A tyrosine set on a strand, with a flat ring for packing and a hydroxyl for hydrogen bonding, marked the site examined on the helix-turn-helix domain of an ISL3 family transposase from Kurthia. The site also held phenylalanines, aliphatic side chains, acidic loop residues and the chain's first methionine.

Target sequence: MHTFFNIPRTIQLDFIDDILYATPKRDKICPCGGKRHLHHKKEQDIRHSYTYEYGTITIRLTMYYERCQTCHVTTRHDGGLDVIHKTTANYRKLVKTVATEHSLGHAANQFDVPKATIQGWMRE

Starting nanobody (VHH) binder: QVQLVESGGGLVQPGGSLRLSCVASGFTYSPYSLYIMGWFRQAPGKEREGLSRIIVAGESLTSYSDSVKGRFTISRDNAKNTVYLQMNSLKPEDTAVYYCARGPLGKSFTDESSYWGQGTQVTVSS

Predicted complex (target, then binder):
Amino acid sequence: MHTFFNIPRTIQLDFIDDILYATPKRDKICPCGGKRHLHHKKEQDIRHSYTYEYGTITIRLTMYYERCQTCHVTTRHDGGLDVIHKTTANYRKLVKTVATEHSLGHAANQFDVPKATIQGWMRE
Amino acid sequence: QVQLVESGGGLVQPGGSLRLSCVASGFTYSPYSLYIMGWFRQAPGKEREGLSRIIVAGESLTSYSDSVKGRFTISRDNAKNTVYLQMNSLKPEDTAVYYCARGPLGKSFTDESSYWGQGTQVTVSS
């Protein structure tokens, strides 16, 4: 399951009803060396994959908002999926591939994503 | 042309067992396919009830409603493009028309791209 979805094995996957839940391990150690506390967590539907038959495939991801006790920086932890605008890096890679292989306009129409957004992803 | 066909229904005594089959046609197996199959039932005068689901993504994960957990088992034969529902310890309240469905994750088979079979009758009676 993890390999098929291109999801790290550190993320727990659960299938309940018709929803794939993704729950990362917390990242308790700050890069500064301090310990992080959990401020809050949020479940959110995130675009992760795409199929011709069913279109966009979403996962329900738990994200942690954690604050370092030493440097006081608050960070969002998404399990390494690199969530931006309710998309994972995996999803954005699929969209950029279609934009490159066909056109920006074709990708924008297929994925229902604005051209300017796709152009921004391609500059990364 | 996509089609789902249920079979294996019939009359059975309480405590008995049945195995339902759902044969899908017009689909091609792919290691990159990502979808769910589900079993539902509807008794006269009642709302349709979800029983079991299987996510197909190269590997399979399954889920069950509380009403059938431990008694019913969903499984898949990729080579035959067929999903099964093994029903054990059947009770009179299991009497219904049983349907299979195929659709995307997270849409509860209500998406316009979802497919439904015609149903097979199961009757549990002494």
């Amino acid at each position: 399951m993890h390999t098929f979805f291109n999801i790290p094995r550190t993320i727990q996957l659960d299938f309940i009803d018709d929803i794939l839940y993704a729950t990362p391990k917390r990242d308790k150690i700050c890069p500064c060396g301090g310990k992080r506390h959990l401020h809050h967590k949020k479940e959110q539907d995130i675009r992760h994959s795409y199929t011709y038959e069913y279109g966009t495939i979403t996962i329900r991801l738990t994200m942690y908002y954690e604050r370092c006790q030493t440097c006081h920086v608050t960070t969002r932890h998404d399990g390494g999926l690199d969530v931006i605008h309710k998309t994972t890096a995996n999803y954005r890679k699929l969209v950029k591939t279609v934009a490159t292989e066909h056109s920006l306009g074709h990708a924008a129409n297929q994925f229902d994503v604005p051209k300017a957004t796709i152009q921004g992803w391609m500059r990364e | 042309q996509v089609q789902l066909v249920e079979s294996g229904g019939g009359l059975v005594q309480p405590g008995g067992s049945l195995r339902l089959s759902c044969v899908a046609s017009g689909f091609t197996y792919s290691p990159y396919s990502l979808y769910i199959m589900g079993w539902f039932r509807q008794a006269p005068g009642k709302e349709r009830e979800g029983l079991s689901r299987i996510i197909v993504a190269g590997e399979s994960l399954t889920s069950y409603s509380d009403s059938v957990k431990g008694r019913f088992t969903i499984s898949r034969d990729n080579a035959k493009n067929t999903v099964y529902l093994q029903m054990n310890s059947l009770k009179p309240e299991d009497t219904a028309v049983y349907y299979c469905a195929r659709g995307p994750l997270g849409k509860s088979f209500t998406d316009e791209s979802s497919y439904w079979g015609q149903g097979t009758q199961v009757t549990v009676s002494s």

All structures and outcomes were computed rather than measured, with shifts in binding taken from how a structure prediction model rated each variant's interface. Each trial was compared with its parent sequence, the best design up to that point. Changes always refer to the binder, and numbering runs sequentially along each chain rather than by an antibody scheme.

## Trial 1: S113Y

S113Y, in CDR3, lowered predicted affinity. The change kept a hydroxyl but placed it at the end of a much larger, aromatic side chain. Neither the starting design nor this variant could be placed on the target with confidence, so contacts offered no explanation.

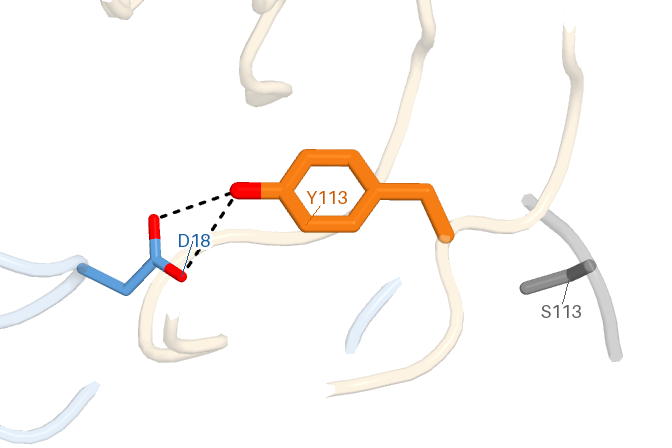
S113Y with target Asp18, the old binder laid onto the new pose, showing the old side chain in gray, the new one in orange and the target in blue. In every panel, a dashed line is a polar contact in that particular model; only those that persist from model to model count as bonds in the text.

## Trial 2: L61F/Y115K

The L61F/Y115K variant ranked lower than the parent sequence. A branched leucine in CDR2 became an aromatic ring, while a CDR3 tyrosine became a flexible, positively charged lysine. The binding geometry was uncertain, and the loss could not be assigned to either change.

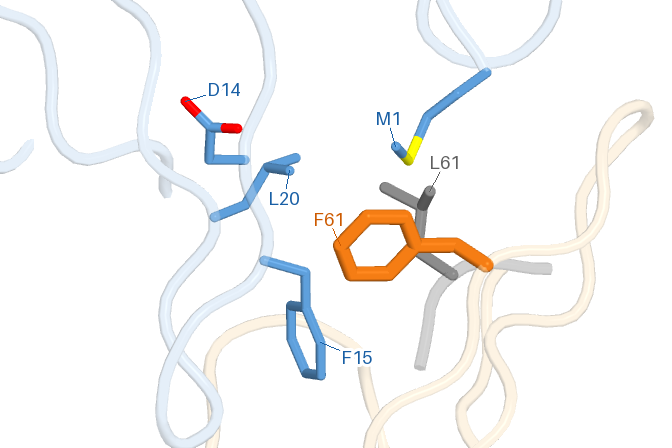
L61F with target Met1, Asp14, Phe15 and Leu20.

## Trial 3: I36R/G106H

With I36R/G106H, predicted affinity fell. The first change put a charge in place of a hydrophobic CDR1 side chain, and the second gave a ring to a CDR3 position that had no side chain. Lost nonpolar surface or reduced loop freedom may have mattered, but there was no dependable model of the complex.

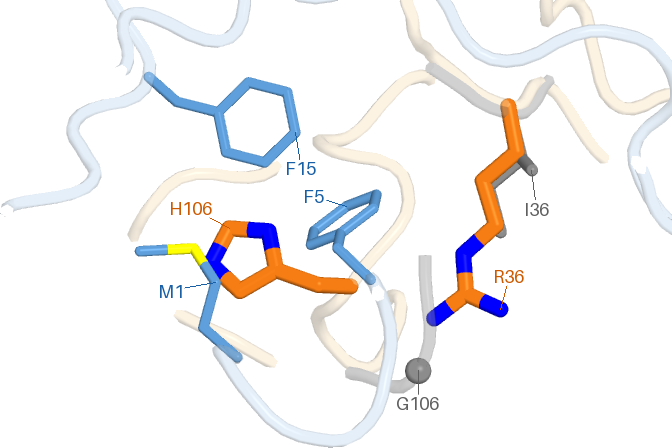
I36R/G106H with target Met1, Phe5 and Phe15, the old binder superimposed on the new pose.

## Trial 4: P31L/I36M

Predicted affinity was lower for P31L/I36M. Both changes kept CDR1 nonpolar while removing a restraint, namely the ring that ties proline to its backbone and the branch that stiffens isoleucine. A looser loop was one possible cause, although the binder's placement remained unresolved.

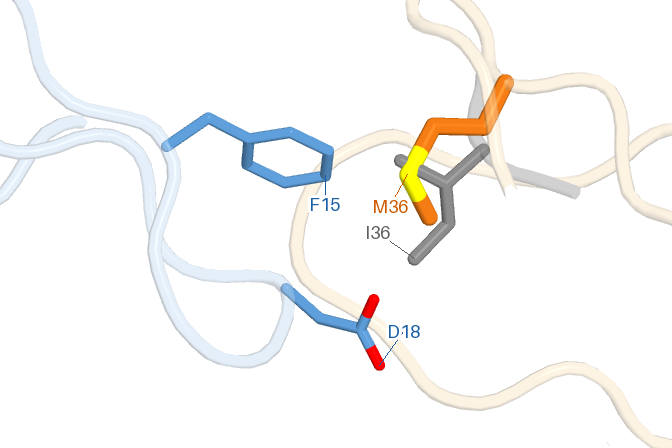
I36M with target Phe15 and Asp18.

## Trial 5: A57G/E59D

A57G/E59D left predicted affinity about the same, and the parent sequence was retained. Each CDR2 residue lost one carbon, with the negative charge at position 59 preserved. Because neither design docked convincingly, the tie said little about what these positions would need in a formed interface.

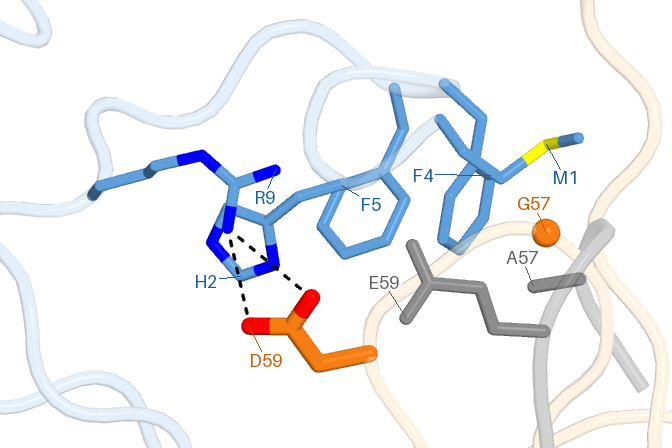
A57G/E59D with target Met1, His2, Phe4, Phe5 and Arg9.

## Trial 6: A57L/E59L

A57L/E59L ranked lower. The two leucines made CDR2 more hydrophobic, enlarging position 57 and removing the charge at position 59. Extra nonpolar surface generally helps only where it fits against a partner, and no reliable structure showed such a fit.

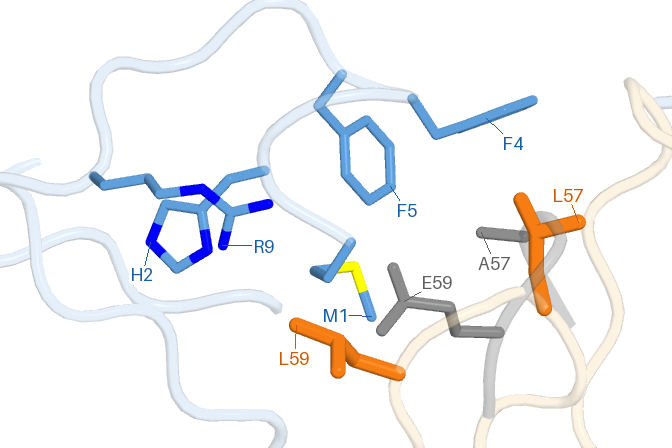
A57L/E59L with target Met1, His2, Phe4, Phe5 and Arg9.

## Trial 7: A57I/R102N

Predicted affinity fell with A57I/R102N. A small CDR2 alanine became a branched isoleucine, and a long, cationic CDR3 arginine became a short, neutral amide. Together with trial 6, this hinted at limited room around binder position 57, but both variants carried a second change and neither yielded trustworthy contacts.

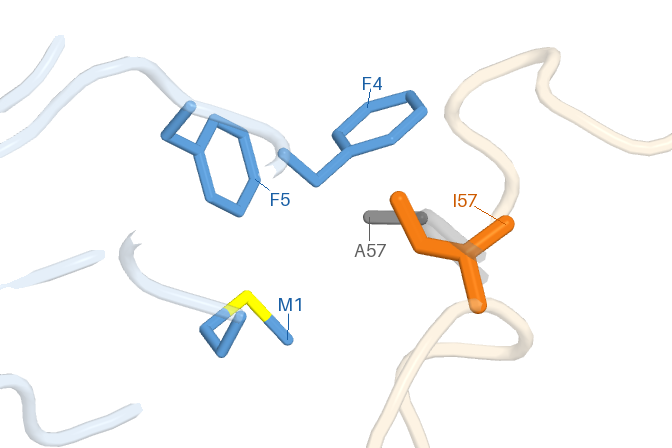
A57I with target Met1, Phe4 and Phe5.

## Trial 8: Y35L/G58L

The pair Y35L/G58L ranked below the parent sequence. CDR1 lost an aromatic ring and its hydroxyl, and CDR2 lost a glycine, which can adopt turn conformations that leucine disfavors. With the complex poorly defined, the cause stayed open.

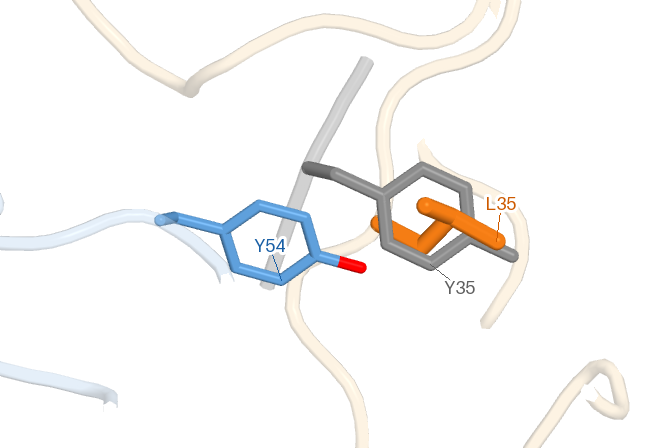
Y35L with target Tyr54.

## Trial 9: R53L

R53L gave a lower predicted affinity. Leucine kept some hydrocarbon bulk at this CDR2 position but lacked the reach, charge and hydrogen bond donors of arginine. As the change was made alone, one of those properties probably mattered, though no target partner could be identified at this stage.

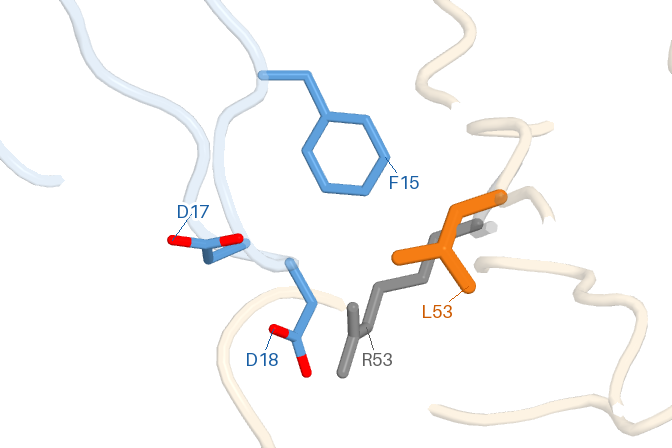
R53L with target Phe15, Asp17 and Asp18.

## Trial 10: Y32V/S113F

Y32V/S113F ranked lower. It removed an aromatic ring from CDR1 and added one to CDR3, giving up a hydroxyl at each position. The result resembled that of S113Y, but the valine could also have contributed, and the modelled orientation was too doubtful to tell.

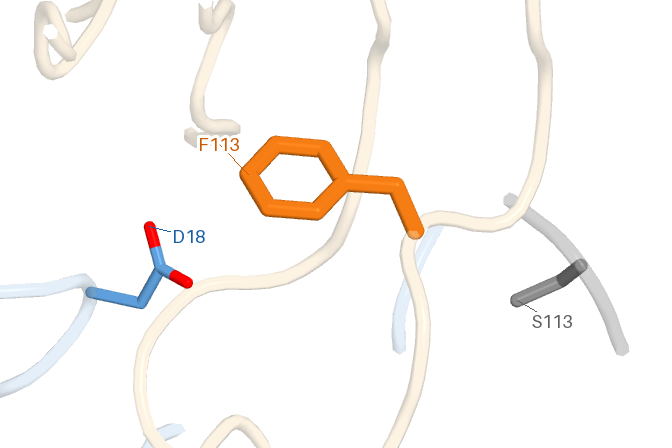
S113F with target Asp18, the old binder overlaid on the new pose.

## Trial 11: I55F/S113F

For I55F/S113F, predicted affinity was lower. Phenylalanine replaced both an aliphatic CDR2 residue and the small CDR3 serine, and no settled binding mode emerged. Every variant with a ring at binder position 113 had fallen behind, suggesting that bulk was unwelcome there. The separate effect of I55F was unknown.

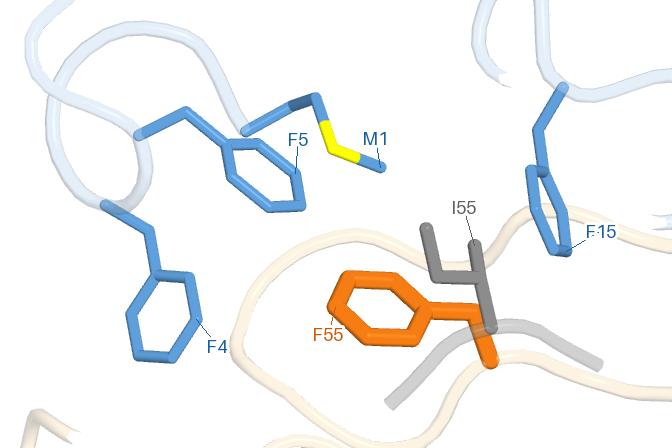
I55F with target Met1, Phe4, Phe5 and Phe15.

## Trial 12: F27Y/P104R

Predicted affinity rose with F27Y/P104R, which became the parent sequence. The binder now took up a well-defined position on the target. In CDR3, Arg104 lay against target Tyr54 and formed a hydrogen bond to the backbone of target Glu53, roles suited to its long stem and polar tip. Binder Tyr27, in CDR1, made no consistent contact with the target.

The contacts pointed toward position 104, where removing proline may also have freed the loop to reshape. An indirect contribution from Tyr27 could not be excluded, because the changes came together.

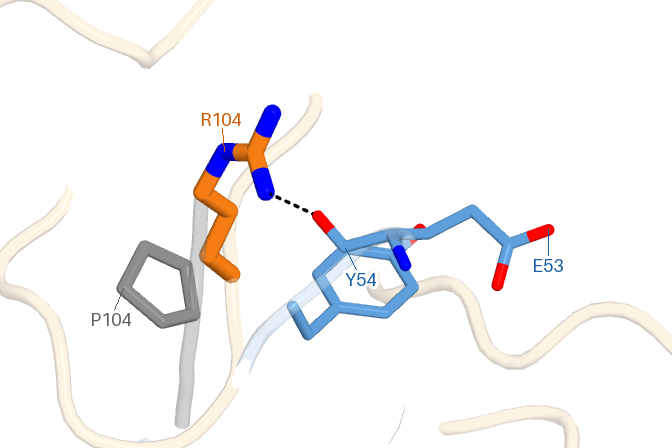
P104R with target Glu53 and Tyr54.

## Trial 13: A57G/R104N

A57G/R104N ranked far lower. In the parent sequence, binder Ala57 nestled against target Met1, Phe4 and Phe5 and shared a main-chain hydrogen bond with that methionine. Glycine removed the methyl group from this hydrophobic cluster and made the backbone more flexible, while asparagine shortened the side chain that had reached target Glu53 and Tyr54. The variant no longer had a reliable placement, and either change could have been responsible.

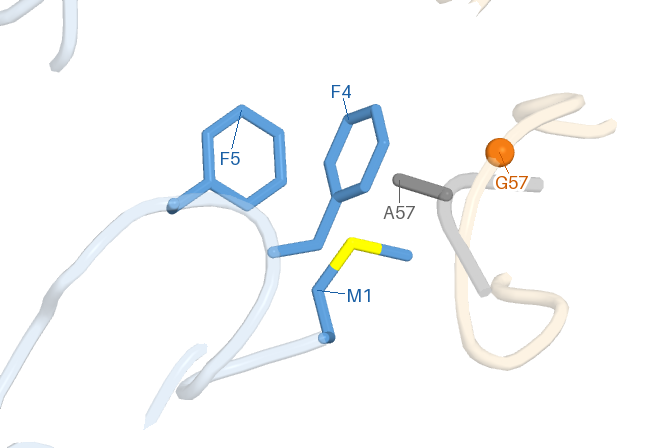
A57G with target Met1, Phe4 and Phe5.

## Trial 14: L34V

Predicted affinity fell with L34V. Leu34, in CDR1, had rested against three target rings, Phe4, Phe5 and Tyr54, with its backbone hydrogen bonded to the tyrosine. Valine is also hydrophobic but is shorter and branches closer to the backbone, so it may have failed to span those rings. Its own contacts could not be read, as the complex became uncertain.

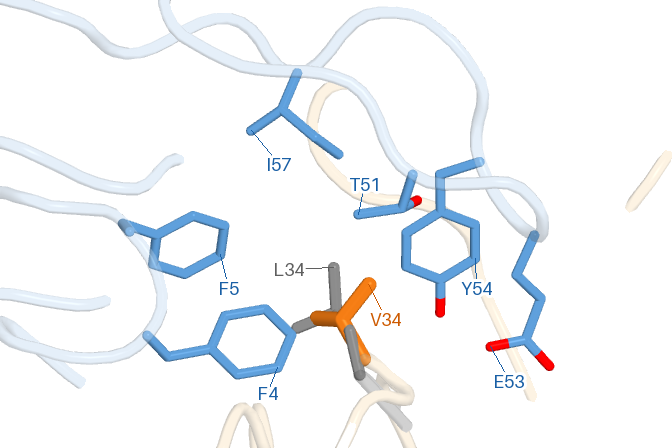
L34V with target Phe4, Phe5, Thr51, Glu53, Tyr54 and Ile57.

## Trial 15: R104N/F109L

R104N/F109L ranked higher, and both CDR3 changes were carried forward. Binder Asn104 still touched target Tyr54 but lacked the arginine's bond to the target Glu53 backbone. Binder Leu109 packed against target Asp18, as phenylalanine had, and added a hydrogen bond to it from its own backbone.

Other contacts shifted too. Binder Ser108 gained a hydrogen bond to target Asp18, framework Ser63 met target Ile16, and binder Leu105 exchanged target Phe15 for Phe5. Binder Arg102 lost its hydrogen bond to target Tyr54, and binder Gly106 lost its main-chain bond with target Asp18.

The gain may therefore have come from CDR3 resettling around the aspartate, and neither change could be credited alone. Since asparagine was accommodated here, A57G became the likelier cause of the drop in trial 13. Glycine may have seemed harmless in trial 5 because there was no defined interface to disrupt.

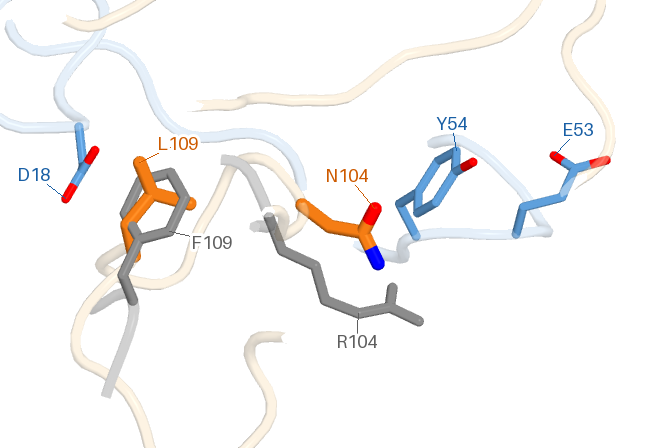
R104N/F109L with target Asp18, Glu53 and Tyr54.

## Trial 16: L105Y

With L105Y, predicted affinity was far higher, and the variant became the parent sequence. Leu105, in CDR3, had contacted target Phe5 and Ile57. Tyrosine gave up the former, kept the latter and extended across target Leu20, Tyr54 and Thr58, also forming a hydrogen bond to the backbone of that threonine. Elsewhere, binder Ser63 lost contact with target Ile16.

Tyrosine appeared to suit these strands because its broad ring could cover nonpolar side chains while its hydroxyl reached a polar backbone group.

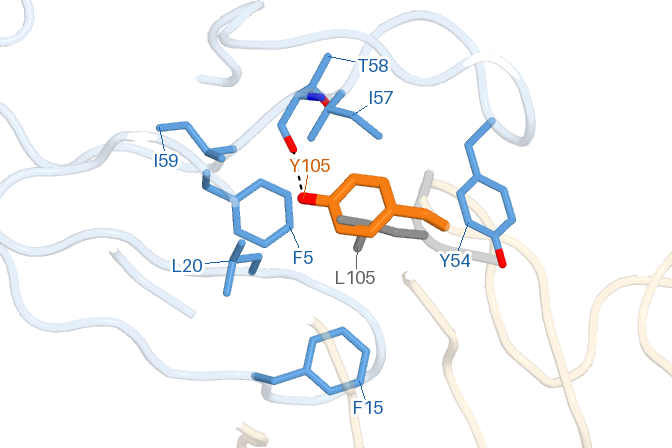
L105Y with target Phe5, Phe15, Leu20, Tyr54, Ile57, Thr58 and Ile59.

## Trial 17: Y105F

Y105F lowered predicted affinity, so the tyrosine was kept. Binder Phe105 preserved the packing against target Leu20, Tyr54 and Ile57 but lost both the packing and the hydrogen bond at target Thr58. The two side chains differ only by a hydroxyl, which suggested that this polar anchor added something the ring could not supply.

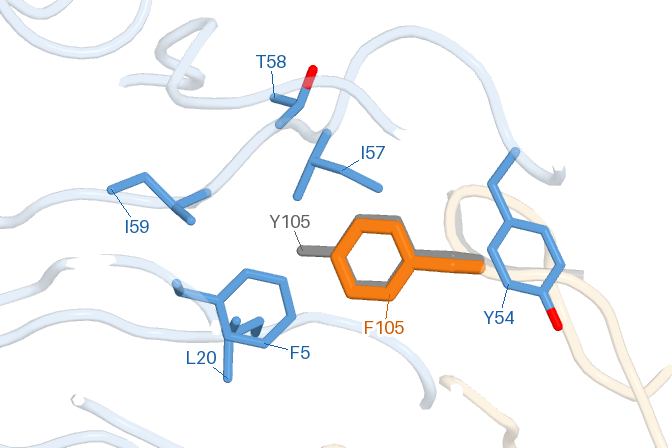
Y105F with target Phe5, Leu20, Tyr54, Ile57, Thr58 and Ile59.

## Final design and site preferences

The best design was that of trial 16. It differed from the start by F27Y/P104N/L105Y/F109L, ranked far higher and had a confidently predicted interface.

Final sequence: QVQLVESGGGLVQPGGSLRLSCVASGYTYSPYSLYIMGWFRQAPGKEREGLSRIIVAGESLTSYSDSVKGRFTISRDNAKNTVYLQMNSLKPEDTAVYYCARGNYGKSLTDESSYWGQGTQVTVSS

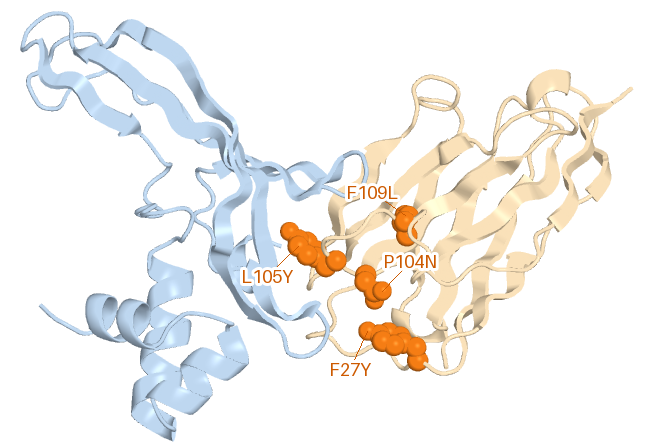
The whole final complex, with the target in pale blue, the binder in pale orange and the side chains that differ from the start as orange spheres.

The predictions favored hydrophobic coverage of the target's rings, secured by hydrogen bonds to its backbone. The clearest preference was for tyrosine at binder position 105, where it covered target Leu20, Tyr54 and Ile57 and bonded to Thr58. Target Tyr54 was also met by binder Asn104, at a position that accommodated arginine too, and by binder Leu34, which reached across to target Phe4 and Phe5.

Around target Met1 and Phe15, the favored design used mostly aliphatic side chains. Binder Ile55 and Leu61 touched both, Ile36 touched the phenylalanine, and the small Ala57 fitted against target Met1, Phe4 and Phe5. Binder Ala57 and Glu59 bonded to the backbone of target Met1, and binder Ser63 to that of target Phe15. Target Asp18 took polar partners: a salt bridge from binder Arg53, which also lay against target Phe15, and hydrogen bonds from binder Ser108 and the Leu109 backbone.

Single changes argued against shortening binder Leu34 to valine, replacing Arg53 with leucine, removing the Tyr105 hydroxyl or putting tyrosine at position 113. With less certainty, since the evidence came from paired changes, the predictions also disfavored glycine or bulky residues at binder position 57, phenylalanine at 55 or 61, and arginine or methionine at 36.